Designing a small binder for a bacterial DNA ligase

An arginine, long, flexible and positively charged, sits between a threonine and an asparagine at the start of a helix in our target. The protein is an NAD-dependent DNA ligase from Actinomycetes, possibly just one domain of it, and we began with a helical minibinder of 91 residues. Every structure and binding effect here is a prediction, obtained by evaluating computer-built interfaces, with nothing measured.

The target: MTEPGGSHSKADAVTEAGEGGGALPLAGMSVVVTGAMSGPLEALTRNEMNELIERAGGKSSSSVSARTSLLVAGEKAGSKRAKAEALGVRIITSEEFATLVGDVR

The starting binder: SNNEEGLSAAEKARKRLIAKKIIRIIKRISRLLKKLKSKSKEGKKLRKQLEKLRYDLKETKQEGSEEDYRDVREYTRNTFKEVKKFIKKNQ

The predicted pose of the binder on its target:
């Protein structure tokens, strides 16, 4: 076991921020959602998606940019997908996003 | 060149029409939420959503595609539905 890490966080709550497994799935990420959601998140409104993103530690945005970490591309994700590809932004489906944020719901 | 400016002009006009629609709905949401002056968590949440819509539109007007405009319009319409439901519940 390369990390004796499970016990050390008890000593330093501040140190735990990096270790305590408390890292949220989208921590430090800027996320854009586009298209129609499907699968487990099909029922979520955009506002609910924004809240989910923020609860998961991310920041939601309406436009893809060089600072975008993740594009969640649902159905009919037209030109935003192409822009994300050109900028090297990671693209996932709504179902993959649901898996990524799993427990935060 | 001329083709790109011609297409850009038509696209710019369509974007402008979509933006006007978004602005009209945002103004209606704003008036409704201000009239209620709700202190509830839901009322505060909806006011935060309104601020987010304004920010999204501003960001979209800077570099957004027509698709981005249509997305923000959809988000605005959905927020309006939430606001109408909230108002009906509080009447």
């Amino acid at each position: 076991m390369t990390e004796p890490g499970g016990s050390h966080s008890k000593a330093d709550a501040v140190t735990e921020a990096g270790e305590g497994g408390g890292a949220l799935p989208l921590a430090g990420m800027s996320v854009v959602v586009t298209g129609a959601m499907s699968g487990p998140l099909e029922a979520l409104t955009r506002n609910e998606m924004n809240e989910l993103i923020e609860r998961a530690g991310g920041k939601s945005s309406s436009s893809v940019s060089a600072r975008t970490s993740l594009l969640v591309a649902g159905e009919k994700a037209g030109s935003k997908r192409a822009k994300a590809e050109a900028l090297g932004v990671r693209i996932i489906t709504s179902e993959e996003f649901a898996t990524l944020v799993g427990d935060v719901r | 060149s001329n083709n790109e400016e011609g297409l850009s002009a038509a696209e710019k006009a369509r974007k402008r029409l979509i933006a006007k629609k978004i602005i009209r709905i945002i103004k209606r949401i704003s008036r409704l939420l201000k009239k209620l002056k709700s202190k509830s968590k839901e009322g505060k949440k909806l006011r935060k959503q309104l601020e987010k819509l304004r920010y999204d539109l501003k960001e979209t007007k800077q570099e957004g595609s027509e698709e981005d405009y249509r997305d923000v319009r959809e988000y605005t319409r959905n927020t309006f539905k939430e606001v109408k439901k909230f108002i009906k519940k509080n009447q």

That arginine is the target's R46. The starting binder could not be placed on the target with confidence. In each trial a script mutated the best binder so far, called the parent, and the variant was compared with it.

The first trial made E67->N and D68->S in the binder's third helix, and computed binding went down. Two negative charges gave way to neutral polar groups, but neither design had a reliable pose, so contacts could not explain the drop.

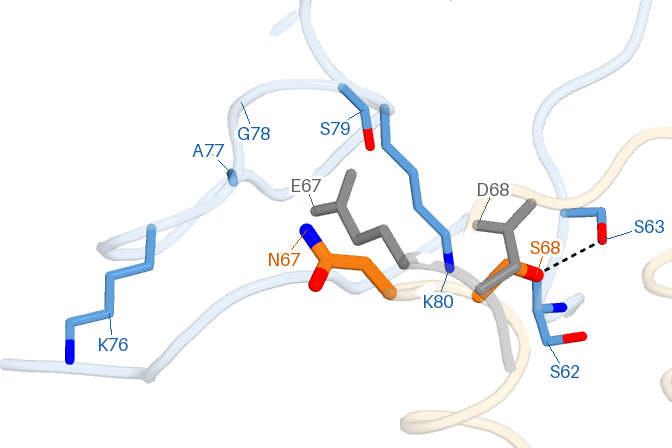
E67->N and D68->S near target K76, G78 and S79, with old side chains in gray, new ones in orange and target residues in blue. Dashes in these pictures mark polar contacts in a single prediction; some don't hold up in repeat predictions, and the text doesn't count them.

With D68->Y and E82->S, also in the third helix, computed binding fell again. An aromatic ring and a small hydroxyl replaced two acids, and the placement remained too uncertain to interpret. The starting design stayed the parent.

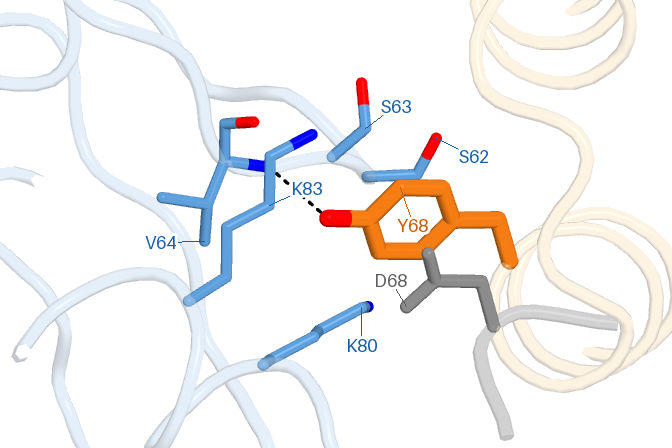
D68->Y near target S62, S63, K80 and K83.

Trial 3 brought Q49->N and Y55->E to the second helix, and computed binding went up sharply. A credible pose appeared, with the binder's N49 resting against the target's N47 and its E55 just grazing the target's K59. A shorter amide and an added negative charge may have suited this polar, lysine-bearing surface, but such light contacts hardly explained the size of the gain, and neither mutation was tested alone. The pair was carried forward in the new parent.

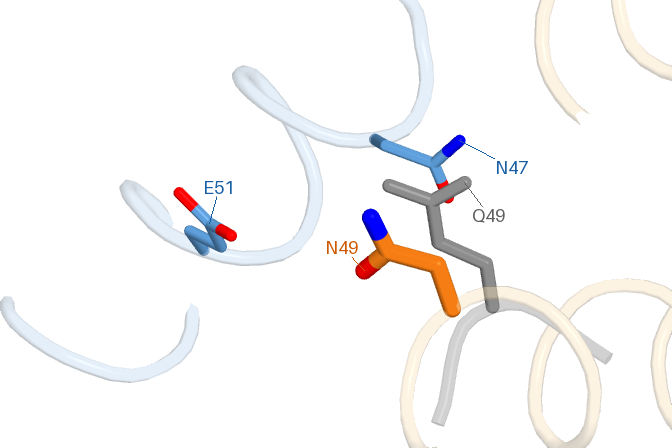
Q49->N beside target N47 and E51, with the old binder laid onto the new pose.

Next came D56->G, E59->K and E82->D, which sent computed binding far down. In the parent, the binder's D56 and E59 had hydrogen bonded to the target's serine loop, both at S62 and E59 also at S63, while binder E82 had no lasting contact. The variant had no dependable pose. Removing one acid from that loop and reversing the charge of the other was the likely cause.

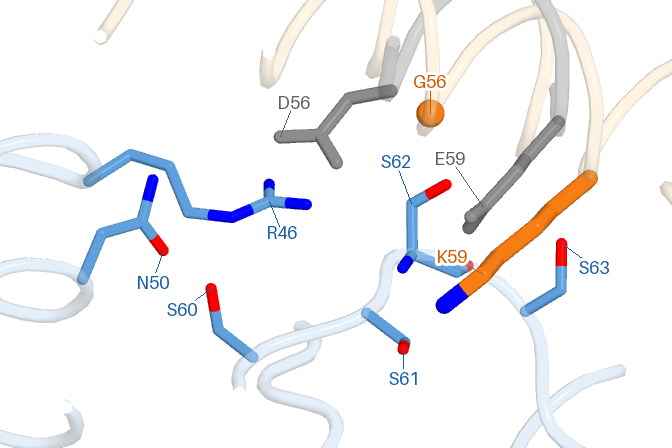
E59->K and D56->G near target R46, S62 and S63, with the variant laid onto the parent's pose.

Trial 5 paired N49->T with E63->N, and computed binding dropped steeply. The binder's N49 had lain against target N47, and its E63 had made a hydrogen bond to target S63 and a salt bridge to target K83. Asparagine is shorter than glutamate and uncharged, so it could not keep that bridge. This may be why the pose became uncertain, though the threonine could have contributed.

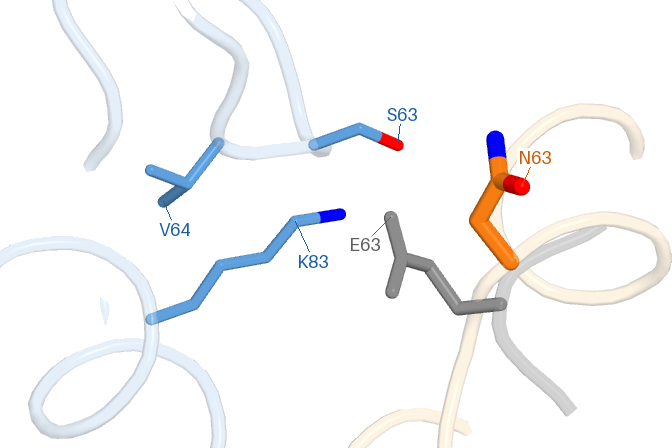
E63->N near target S63 and K83, with the variant laid onto the parent's pose.

After E67->I and Y75->R in the third helix, computed binding was much lower. The binder's E67 had hydrogen bonded to the backbone of target G78 and S79; isoleucine, with no polar side-chain atoms, made no lasting contact. Binder Y75 had leaned on target R46 and hydrogen bonded to target N50, whereas arginine only brushed that area, perhaps repelled by R46. Binder D56 and E59 also lost backbone hydrogen bonds at the serine loop.

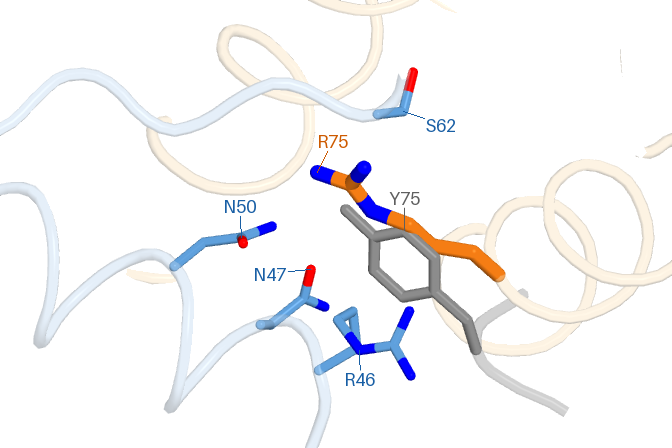
Y75->R among target R46, N47, N50 and S62.

Trial 7 tried S65->N, in the loop before the third helix, with E67->Q, and computed binding went up. Position 65 touched the target only lightly before and after. Binder Q67 traded the old bonds at target G78 and S79 for a hydrogen bond to the backbone of K76, and nestled against K76 and G78. Glutamine keeps glutamate's reach but can also donate hydrogen bonds, which may suit an exposed backbone.

The second helix adjusted too. Binder K45 met target E51, and salt bridges formed from binder K52 to target E54 and from binder D56 to target K80, while binder K52 and E59 gave up backbone bonds to the serine loop. Both mutations passed into the parent.

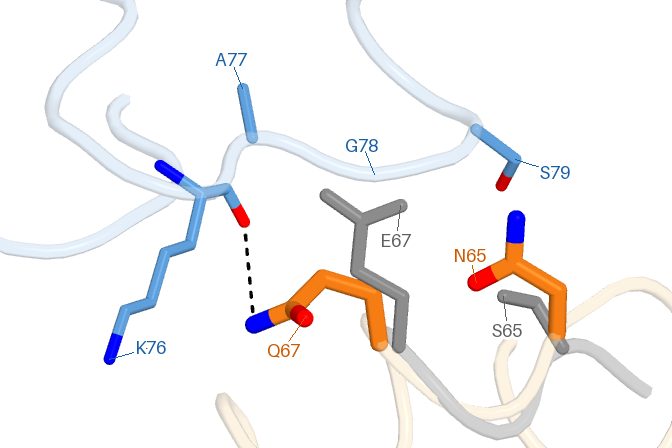
E67->Q and S65->N beside target K76, G78 and S79, with the old binder laid onto the new pose.

The combination A13->R, I22->V and Y75->W left computed binding about level. The first two lay in the first helix, without steady target contact. Tryptophan kept the tyrosine's contact with target R46 and added a hydrogen bond to target N47, and binder K52 regained its bond to the backbone of target S60. These additions brought no clear net gain, and the parent was retained.

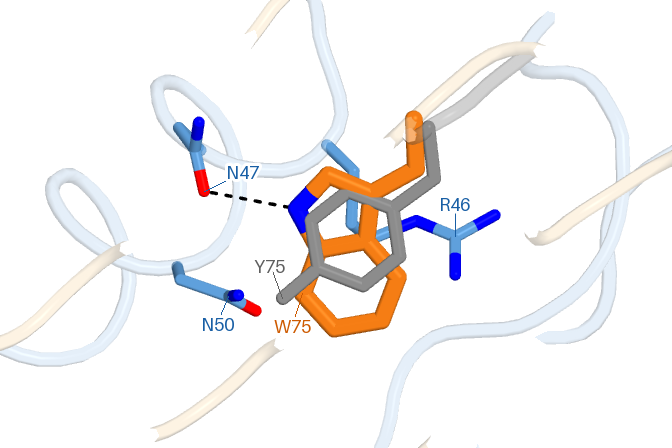
Y75->W beside target R46, N47 and N50.

Computed binding also held steady with E4->L, in the binder's opening loop, and R14->Q, in its first helix. Neither position engaged the target before or after, which probably explained why losing their charges mattered so little. Neither mutation was kept.

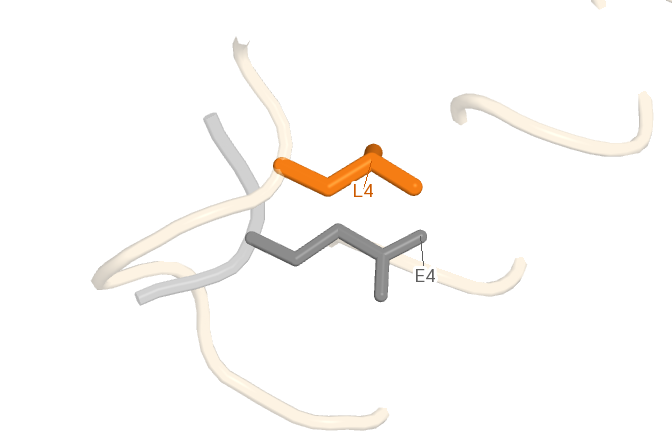
E4->L, with no target residue close enough to be drawn.

In trial 10, K52->E and E59->G drove computed binding far down. The binder's K52 had bridged to target E54 and hydrogen bonded to target S60, and its E59 had engaged target S63 and K83. The variant could not be placed reliably. Plausibly, the new glutamate was repelled by E54, while glycine removed a second anchor on the same helix.

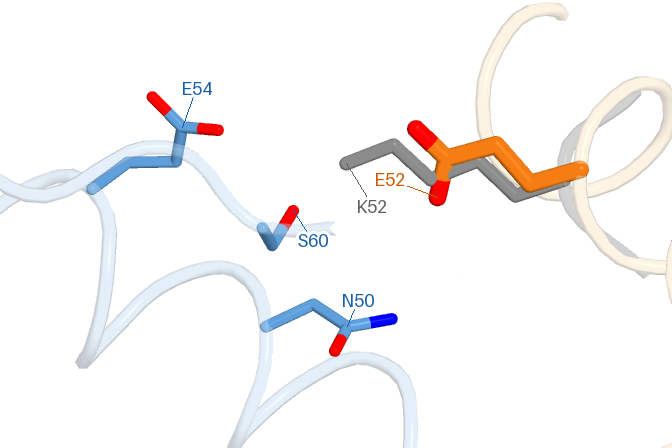
K52->E near target N50, E54 and S60, with the variant laid onto the parent's pose.

Trial 11 combined N49->L, N65->L and Y75->D, and computed binding declined. Locally, things looked attractive: binder L49 still touched target N47, L65 settled against target S79, K80 and K83, and D75 formed a salt bridge with target R46 and a backbone hydrogen bond with N47. But the pose shifted. The binder gained hydrogen bonds to target S60, S62 and K83, yet its K45, K52 and D56 lost their links to target E51, E54 and K80. The new contacts apparently did not repay those losses.

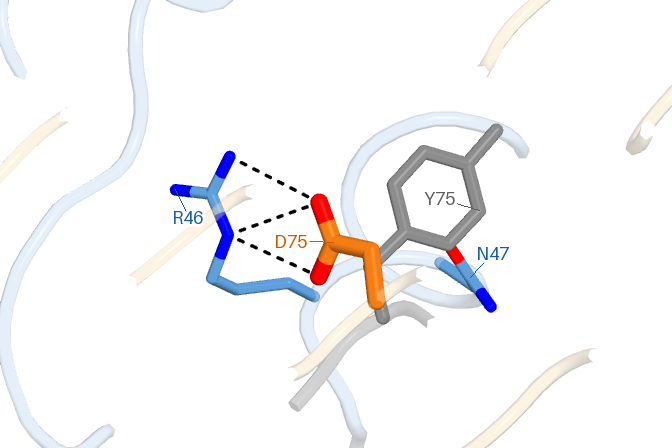
Y75->D beside target R46 and N47, with the old binder laid onto the new pose.

A large fall in computed binding followed D56->W and T79->S. The binder's D56 had sat against target S62, with salt bridges to target R46 and K80, and its T79, in the third helix, had hydrogen bonded to target N47. No trustworthy pose remained. Serine keeps a hydroxyl, so the likelier culprit was the bulky, neutral tryptophan where a small acid had fitted between positive charges.

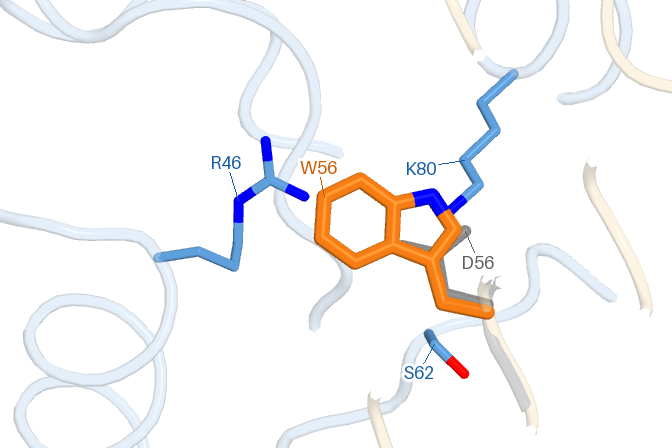
D56->W near target R46, S62 and K80, with the variant laid onto the parent's pose.

Trial 13 introduced Q67->N, D71->A and Y75->R along the third helix, and computed binding plunged. The parent had used Q67 to reach the backbone of target K76, D71 to bridge to target R46, and Y75 to lie against that same arginine. The variant's placement was uncertain. The shorter amide may have fallen short, and losing an acid while adding a positive charge probably made R46 a poor neighbor.

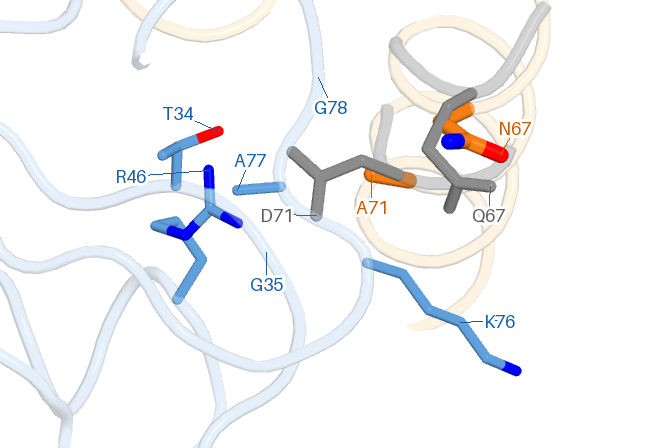
Q67->N and D71->A near target R46, K76 and G78, with the variant laid onto the parent's pose.

With K45->Y, K52->R and E55->K in the second helix, computed binding went down. Binder Y45 still touched target E51 but lacked the lysine's salt bridge. R52 preserved the bonds to target E54 and S60 and added contact with N50, position 55 stayed peripheral, and binder E82 gained a hydrogen bond to target N47. The missing bridge offered one explanation, though the mutations could not be separated.

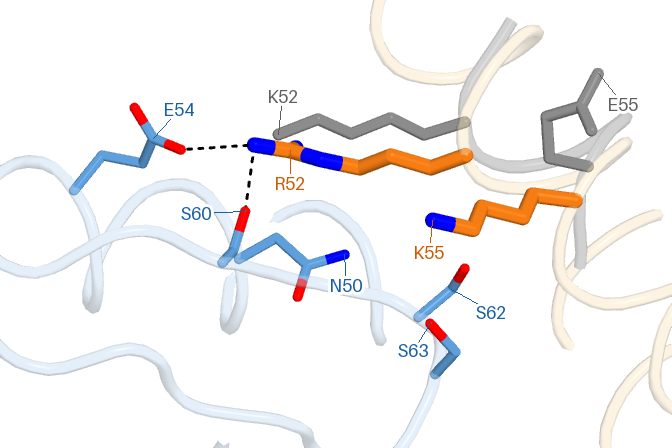
K52->R and E55->K near target N50, E54, S60 and S62, with the old binder laid onto the new pose.

Trial 15 made D71->N, Y75->W and N78->T in the third helix, and computed binding rose. Position 71 exchanged its salt bridge with target R46 for a hydrogen bond to the backbone of target K76. Binder W75 lay against R46 and hydrogen bonded to target N47, as its broad ring and indole NH allow, and binder T78 kept the contact with target T45. Tryptophan had brought no clear gain in trial 8, so the benefit may have come from the other mutations or from the combination. All three joined the parent.

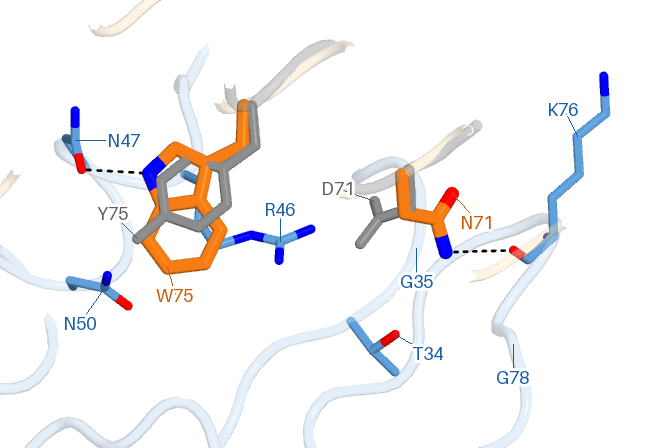
D71->N and Y75->W near target R46, N47 and K76.

Then N49->Q, W75->Y and T78->N lowered computed binding. Binder Q49 stayed against target N47 and gained a hydrogen bond to target E51, but Y75 lacked the tryptophan's bond to N47, and N78 only skimmed target T45. Binder D56 gained a bridge to target R46 while losing touch with S62. The result suggested that W75, T78 or N49 had been contributing, without showing which.

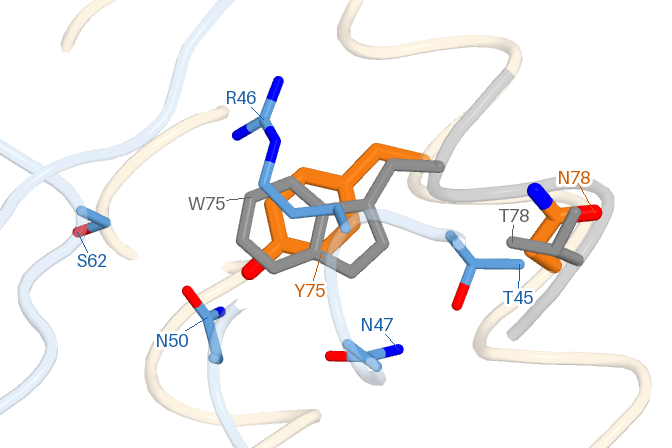
W75->Y and T78->N near target T45, R46 and N47.

Computed binding went down with N49->G and K52->R. Glycine left little contact with target N47, and it also tends to loosen a helix. Arginine again held target E54 and S60 and reached N50, while binder E59 lost its close fit against target S63. Either mutation could have been responsible, and the parent stood.

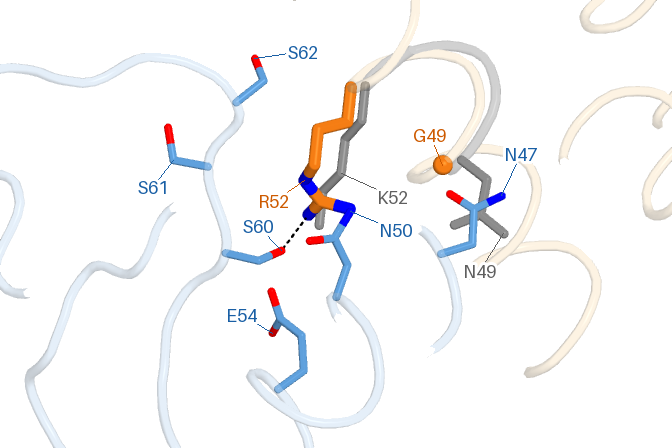
K52->R and N49->G near target N47, N50, E54 and S60.

Trial 18 joined K52->E to Q67->K, and computed binding fell a long way. The binder's K52 had held target E54 and S60, and its Q67 had fitted against target K76 and G78. The variant had no convincing pose. Each mutation would have put like charges close together, glutamate by E54 and lysine by K76, which probably disturbed both contact helices.

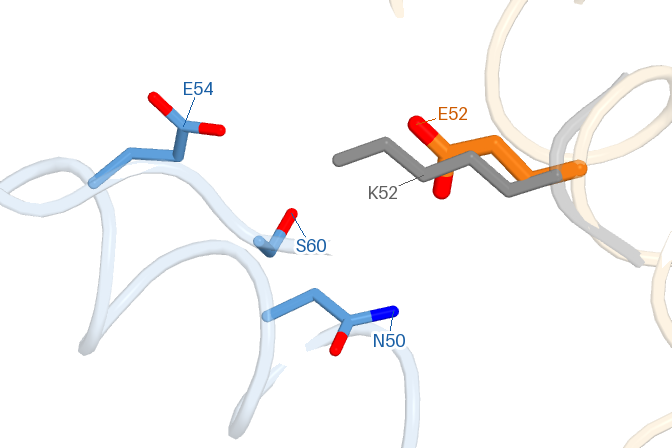
K52->E near target N50, E54 and S60, with the variant laid onto the parent's pose.

The best design overall was therefore the one from trial 15, carrying Q49->N, Y55->E, S65->N, E67->Q, D71->N, Y75->W and N78->T. Its computed binding was far above that of the starting binder, and its interface was predicted with confidence.

The final binder: SNNEEGLSAAEKARKRLIAKKIIRIIKRISRLLKKLKSKSKEGKKLRKNLEKLREDLKETKQEGNEQDYRNVREWTRTTFKEVKKFIKKNQ

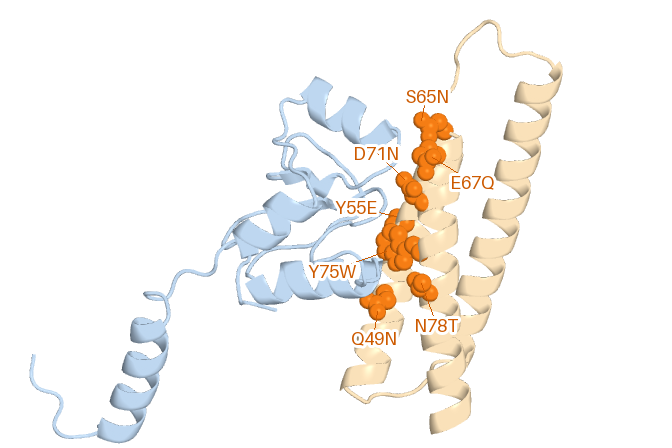
The whole final complex, with the target in pale blue, the binder in pale orange and the side chains that differ from the start as orange spheres.

So what does this target want? The predictions favor a largely polar face built from two helices. Along the binder's second helix, they favor matched charges: lysines at 45 and 52 for target E51 and E54, followed by acids at 56, 59 and 63 for the serine loop and target K80 and K83. A compact asparagine at binder position 49 lies against target N47.

On the third helix, they favor amides at 67 and 71, glutamine and asparagine respectively, that hydrogen bond to the backbone of target K76, with binder D68 engaging target G78 and S79. An aromatic ring at 75, tryptophan in the best design, covers target R46, and threonines at 78 and 79 meet target T45 and N47.

The predictions argue against an acid at binder position 52, arginine at 75, losing the acids at 56, 59 or 63, and a shorter, hydrophobic or positive side chain at 67. Because mutations always came in groups, these preferences remain inferences. Extra local contacts did not guarantee better computed binding, and the variants that fared best kept the second helix's charge pairs while fitting neutral polar groups to the target's backbone.